# Fitting a nanobody to an FMN-binding protein

How does a binder cover a surface that mixes oily side chains and aromatic rings with positive charges and backbone groups seeking hydrogen bonds? A nanobody faces that problem on a pyridoxamine 5'-phosphate oxidase-related FMN-binding protein from Actinomycetes.

Target: MSALPKELRDLIESGPIAHLSTTNANGSPQVSAIWIGLDGDDVVSGHLGWRTKLRNIERDPRVVLSFDAPRRPGVFLAEHAVLRCHATLEHTGRAWDLLDRLAKVYLGPEQTFPAPRAEGWIARYRVDRVGGVGPWTA

Starting nanobody: QVQLVESGGGLVQAGGSLRLSCAASGFTSLIMLMAWFRRAPGKEREFVAAILVVPEISFYTDSVKGRFTISRDHAKNTVSLQMNSLRPEDTAVYYCATILLGSGRYYWGQGTRVTVSA

Predicted starting complex, target first:
Amino acid sequence: MSALPKELRDLIESGPIAHLSTTNANGSPQVSAIWIGLDGDDVVSGHLGWRTKLRNIERDPRVVLSFDAPRRPGVFLAEHAVLRCHATLEHTGRAWDLLDRLAKVYLGPEQTFPAPRAEGWIARYRVDRVGGVGPWTA
Amino acid sequence: QVQLVESGGGLVQAGGSLRLSCAASGFTSLIMLMAWFRRAPGKEREFVAAILVVPEISFYTDSVKGRFTISRDHAKNTVSLQMNSLRPEDTAVYYCATILLGSGRYYWGQGTRVTVSA
């Protein structure tokens, strides 16, 4: 599948607060804030609890991720990404290791994920379309 | 300047309860994590509980699970630690702590003393 643009990869790895949109059983939207990272060309997130967003993904894997780029001096357009994805779930102890890796980005390079080690889920997002405002939409 | 002010410490008998509060102010960026740590006499500071703001999840060290509850008051920028079924080994100075977006480090309060008598 096609590689993600470099600028989008850089943004994803910069630790943006991402909003994950899933579909509830009754068809209404559900949105929550998450941490994201990359594994190859897939976006990934880790979860230690079985929550509504995961039940929604299990039922309907069509999801959207949205996140802002940081404001920079001299850049006046509000850059952001909107990713239309298909998600898959894996129940694994490696979810904690993913969260610990992301803690280095979101909390700081010398930090560890604060929760005790436990099994959890990795959500893997295959990116089908890239939108928003920024160089990744060219 | 970031300021964290703890309150609610005191002397309590074993089996009793206390509620600690931490008021946070002076932030120049987003709060990523609010936490409680404690330092018992002669020991190193240890993790007790935390709320990660994104995603919003609470965590506890094993020795306090089921007895302590961390919570956040969104309206007042405060975090609380409800401590039930207290034991003498819970005796410590309790510190509120936070990590801000981009800071890479903890900011600490001055601590509040909790003493649990047998």

All structures and binding effects here are computed, not measured. Each variant modifies the current lead, the best design so far. Mutations are always in the binder, and numbering runs sequentially along each chain, without an antibody scheme.

## Pro55 to Leu, Ile57 to Leu

In the CDR2 loop, Pro55 grazes target Ala33 and Trp35, while Ile57 rests against target Arg51. What do two leucines do?

Result: Predicted affinity rises, making this the current lead. Leu55 nestles against target Ala33, Ile34 and Trp35. That nonpolar coverage may outweigh a lighter touch from Leu57 and binder Val54's loss of its Ala33 contact and backbone hydrogen bond to Trp35.

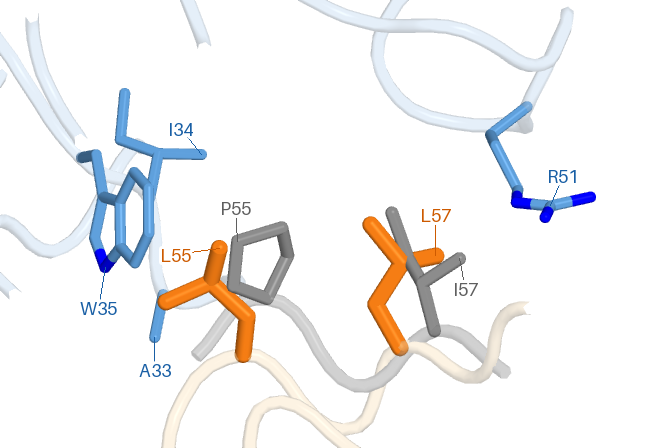
Pro55 to Leu and Ile57 to Leu, with old side chains gray, new ones orange, and target Ala33, Ile34, Trp35 and Arg51 blue. The close-ups each come from a single predicted structure, whose polar contacts are dashed; only those that persist from model to model count as bonds in the text.

## Leu55 to Tyr, Phe59 to Gln

Leu55 covers the target's Ala33–Trp35 strand, and Phe59 meets target Phe113 and Ala115. Do more polar replacements suit them?

Result: The variant scores far below the current lead, with no reliable binding arrangement. Tyrosine may crowd the strand, while glutamine gives up aromatic packing.

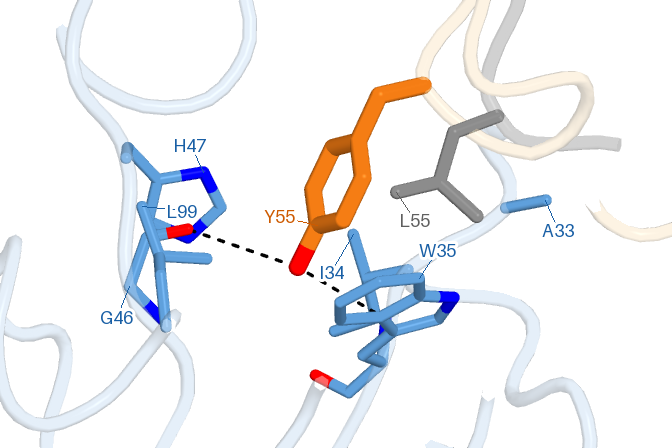
Leu55 to Tyr beside target Ala33, Ile34 and Trp35.

## Ile99 to Ser, Gly104 to Ile, Arg105 to Leu

In CDR3, Ile99 contacts target Leu107 and Gln111. Gly104 makes a backbone hydrogen bond to that glutamine, which Arg105 brushes. What if all three change?

Result: The calculation strongly disfavors this and cannot place the binder confidently. Lost nonpolar packing and added bulk at 104 are plausible causes.

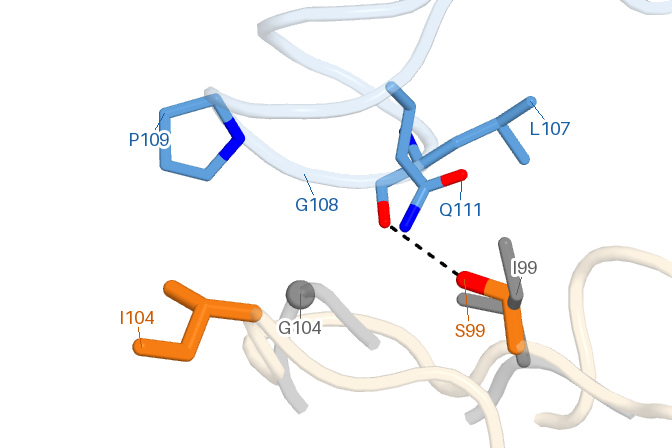
Gly104 to Ile and Ile99 to Ser near target Leu107 and Gln111.

## Leu33 to Ile, Gly104 to Ala

Leu33, in CDR1, touches target Leu107 and Pro114, while Gly104 bonds to target Gln111. How much do two conservative mutations matter?

Result: Predicted affinity falls sharply. Ile33 keeps only Leu107, the hydrogen bond disappears, and binder Tyr106 leaves Gln111. Even a methyl group may disturb the loop's shape.

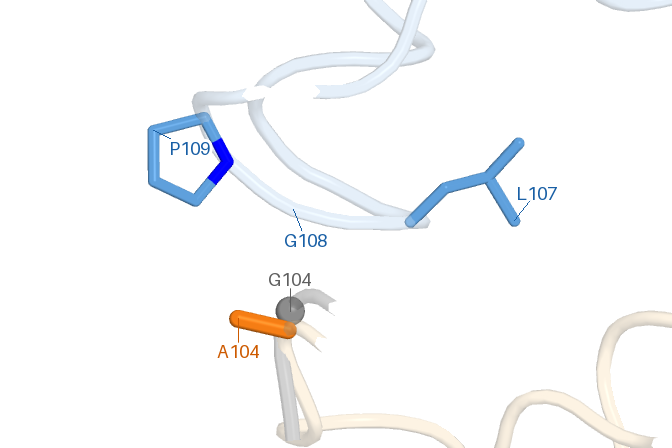
Gly104 to Ala beside target Leu107, Gly108 and Pro109.

## Leu52 to Thr, Arg105 to Thr

Leu52, in CDR2, sits against target Trp35, Leu107 and Phe113, while Arg105 skims target Gln111. How does threonine fare at both?

Result: Predicted affinity decreases. Thr52 makes no lasting contact, probably being too short and polar, although binder Val54 gains target Ala33 and Ile34.

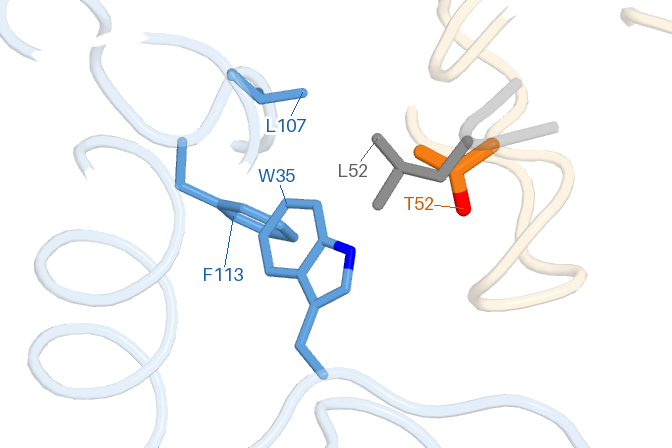
Leu52 to Thr with target Trp35, Leu107 and Phe113.

## Val54 to Ile, Ile99 to Leu

Val54 leans on target Ile17, and Ile99 on target Leu107 and Gln111. Do close chemical relatives fit better?

Result: This pair scores below the current lead. Both keep their partners, but binder Leu33 loses Leu107 and binder Tyr106 loses Gln111, suggesting that the new shapes unsettle neighbors.

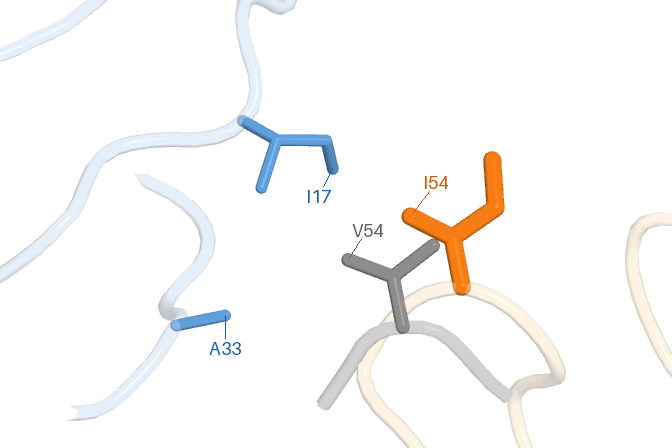
Val54 to Ile near target Ile17 and Ala33.

## Leu52 to Phe, Leu55 to Pro, Arg105 to Tyr

Both leucines contact target Trp35, among other residues, and Arg105 grazes target Gln111. What do three cyclic side chains bring?

Result: Predicted affinity decreases steeply. Phe52 loses target Leu107 and Pro55 holds only target Ala33. These losses apparently outweigh binder Phe47's new contacts with target Ala115 and Pro116.

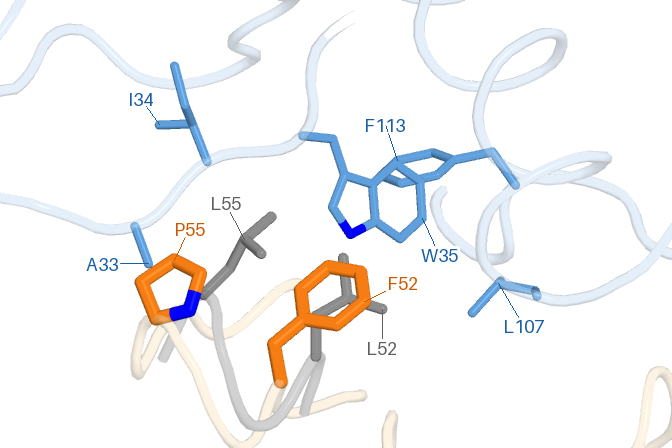
Leu52 to Phe and Leu55 to Pro around target Ala33, Trp35 and Phe113.

## Leu57 to Ile, Arg105 to Tyr

Leu57 and Arg105 only brush target Arg51 and Gln111, respectively. Do such peripheral positions matter?

Result: The calculation favors this variant, which becomes the current lead. Both touches stay light and binder Leu33 loses target Leu107, so the contacts do not explain the gain.

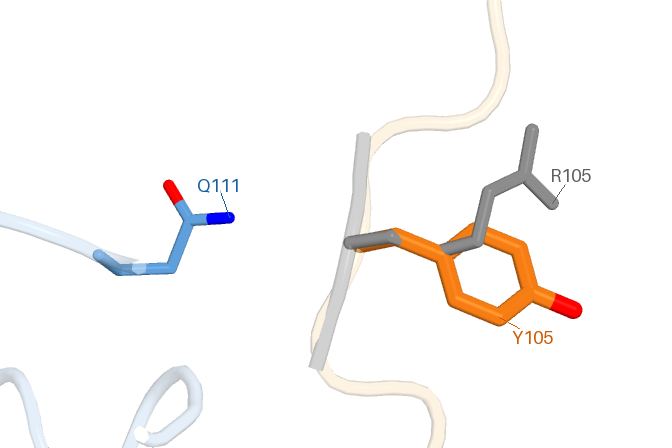
Arg105 to Tyr beside target Gln111.

## Leu55 to Pro, Gly102 to Arg

Leu55 spans target Ala33 through Trp35, whereas CDR3's Gly102 has no regular partner. What follows from shrinking one and extending the other?

Result: Predicted affinity falls. The binder shifts, with Arg102 hydrogen-bonding to the target backbone at Ser14, Gly15 and Tyr106. Pro55 retains only Trp35, and the new bonds may not repay the lost packing.

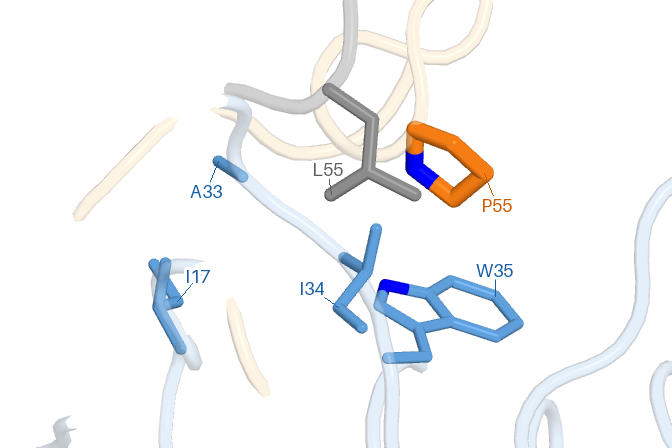
Leu55 to Pro with target Ile17, Ala33, Ile34 and Trp35.

## Ala50 to Met, Val54 to Ala, Ile99 to Val

Ala50, in CDR2, hardly reaches target Pro114. Val54 meets target Ile17, and Ile99 meets target Leu107 and Gln111. What does redistributing their bulk do?

Result: Predicted affinity increases, and all three mutations join the current lead. Met50 lies against target Phe113 and Pro114, Ala54 keeps Ile17, and Val99 keeps Leu107, which binder Leu33 regains. Flexible methionine plausibly fills a gap, though its contribution is not isolated.

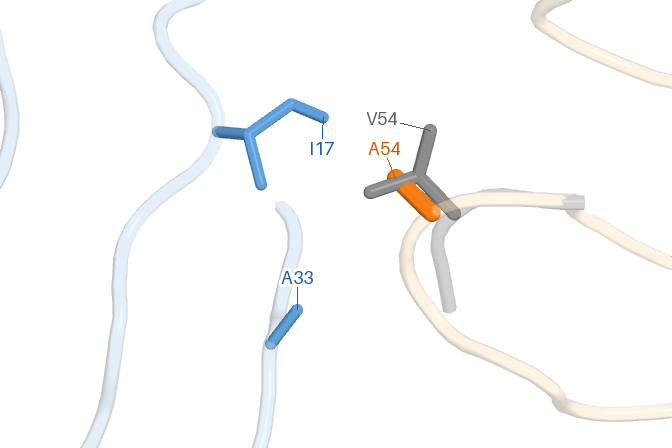
Val54 to Ala near target Ile17 and Ala33.

## Leu33 to His, Ser58 to Gly

Leu33 rests on target Leu107, and CDR2's Ser58 skims target Arg51. Are a polar ring and a freer backbone useful?

Result: The variant scores far below the current lead, and its placement is uncertain. Histidine may suit the oily neighbor poorly, and glycine may loosen CDR2.

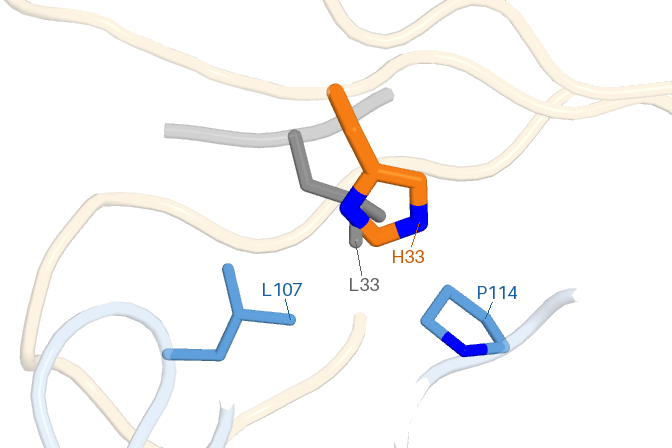
Leu33 to His with target Leu107 and Pro114.

## Met50 to Phe, Val99 to Ser, Tyr105 to Gln

Met50 covers target Phe113 and Pro114, Val99 contacts target Leu107, and Tyr105 grazes target Leu107 and Gln111. How do one aromatic and two polar replacements fare?

Result: They are heavily disfavored by the calculation, with no dependable pose. A rigid ring may fit badly at 50, and serine again removes nonpolar surface.

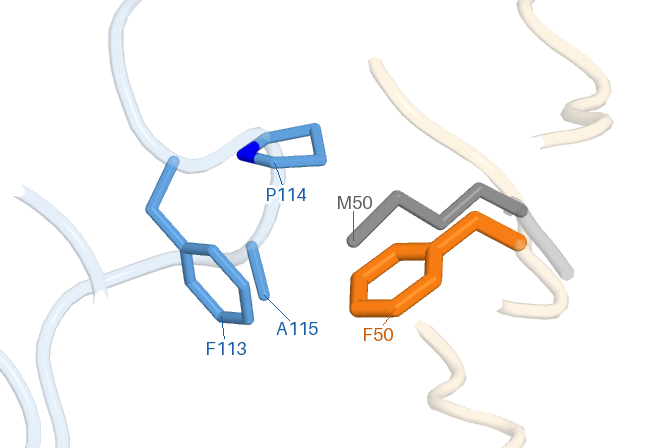
Met50 to Phe beside target Phe113, Pro114 and Ala115.

## Met50 to Ala, Tyr105 to Arg

Met50 lies on target Phe113 and Pro114, while Tyr105 brushes target Leu107 and Gln111. What if both revert?

Result: Predicted affinity decreases. Ala50 has no consistent contact, and binder Met32 loses target Tyr106. Arg105 still touches lightly, so lost packing is a likely contributor.

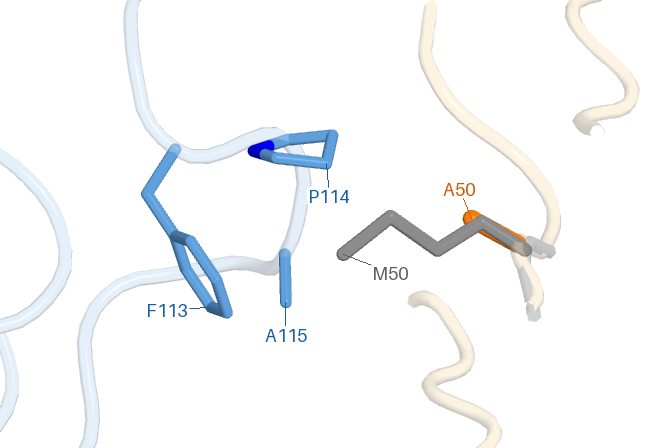
Met50 to Ala near target Phe113, Pro114 and Ala115.

## Leu52 to Met, Leu55 to Tyr

Both leucines meet target Trp35, and Leu55 also covers target Ala33 and Ile34. Is there room for longer side chains?

Result: Predicted affinity falls steeply, and no trustworthy pose emerges. Both Tyr55 variants behave this way, hinting at crowding, though neither tests it alone.

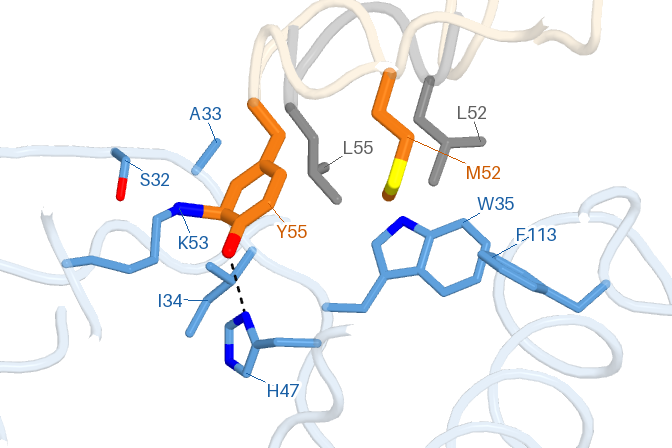
Leu55 to Tyr and Leu52 to Met around target Ala33, Trp35 and Phe113.

## Met50 to Val, Gly104 to Tyr

Met50 contacts target Phe113 and Pro114, and Gly104 bonds to target Gln111. Does moving bulk into CDR3 help?

Result: The calculation strongly disfavors it. Tyr104 keeps the bond and adds target Leu107, Gly108 and Pro109. However, Val50 misses Phe113 and binder Met32 loses target Tyr106, which may matter more.

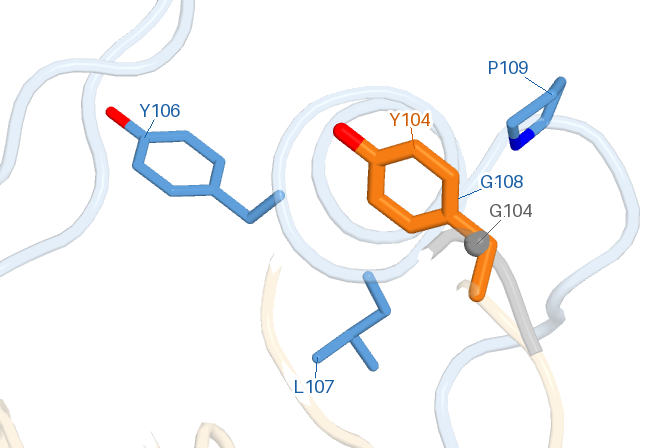
Gly104 to Tyr with target Tyr106 through Pro109.

## Met50 to Ala, Ser58 to Thr

Met50 sits against target Phe113 and Pro114, while Ser58 just reaches target Arg51. What comes of trimming one and branching the other?

Result: This variant scores far below the current lead and cannot be positioned reliably. Earlier Ala50 designs keep a pose, so Thr58 or the combination may be responsible.

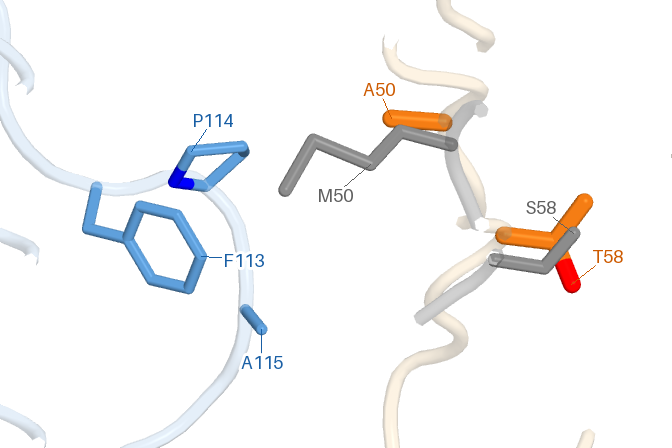
Met50 to Ala and Ser58 to Thr with target Phe113, Pro114 and Ala115.

## Leu52 to Ile, Leu55 to Val

Leu52 touches target Trp35, and Leu55 spans target Ala33 through Trp35. Does branching nearer the backbone suit them?

Result: Predicted affinity falls, and the binder shifts. Ile52 meets target Trp35, Phe113 and Pro114, while Val55 meets target Trp35 and Leu99. Binder Phe47 loses target Pro114 through Pro116, perhaps outweighing gains elsewhere.

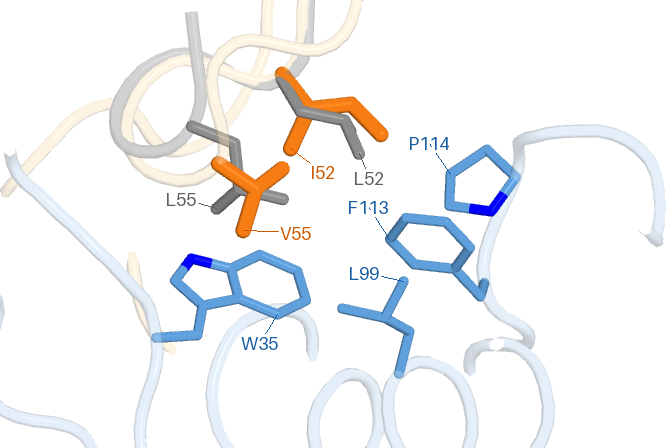
Leu55 to Val and Leu52 to Ile near target Trp35, Leu99, Phe113 and Pro114, with the old binder overlaid on the new pose.

## The final design

The best design carries Ala50 to Met, Val54 to Ala, Pro55 to Leu, Ile99 to Val and Arg105 to Tyr, with position 57 back at isoleucine. It scores far above the start, and its interface is predicted confidently.

Final nanobody: QVQLVESGGGLVQAGGSLRLSCAASGFTSLIMLMAWFRRAPGKEREFVAMILVALEISFYTDSVKGRFTISRDHAKNTVSLQMNSLRPEDTAVYYCATVLLGSGYYYWGQGTRVTVSA

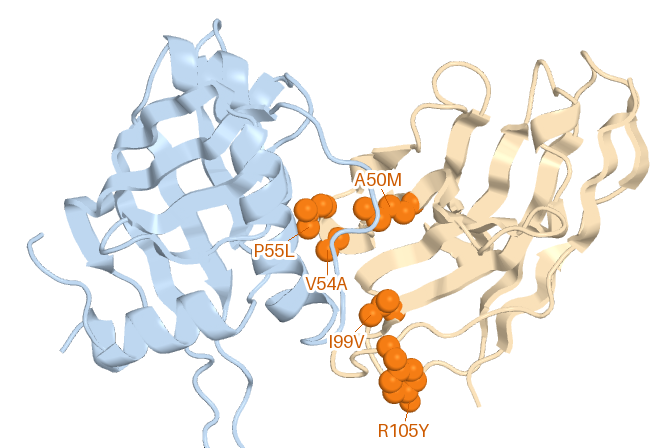
The final complex, with the target pale blue, the binder pale orange and side chains that differ from the start as orange spheres.

## What this target wants

Because mutations come in groups, single-position preferences are inferences. The predictions favor closely fitted nonpolar side chains: binder Leu52 and Leu55 at the target's Trp35 strand, with small Ala54 against target Ile17. Flexible Met50 and aromatic Phe47 and Phe59 cover the target's Phe113–Pro116 loop.

Binder Met32, Leu33 and Val99 supply nonpolar packing for the target helix at Tyr106 and Leu107. Target Gln111 takes a backbone hydrogen bond from binder Gly104 and contact from binder Tyr106.

The predictions disfavor variants that replace Leu52, Leu55, Met50 or Gly104, or put polar residues at binder positions 33, 59 or 99. Shape appears to matter as much as hydrophobicity, and added contacts alone do not ensure higher predicted affinity.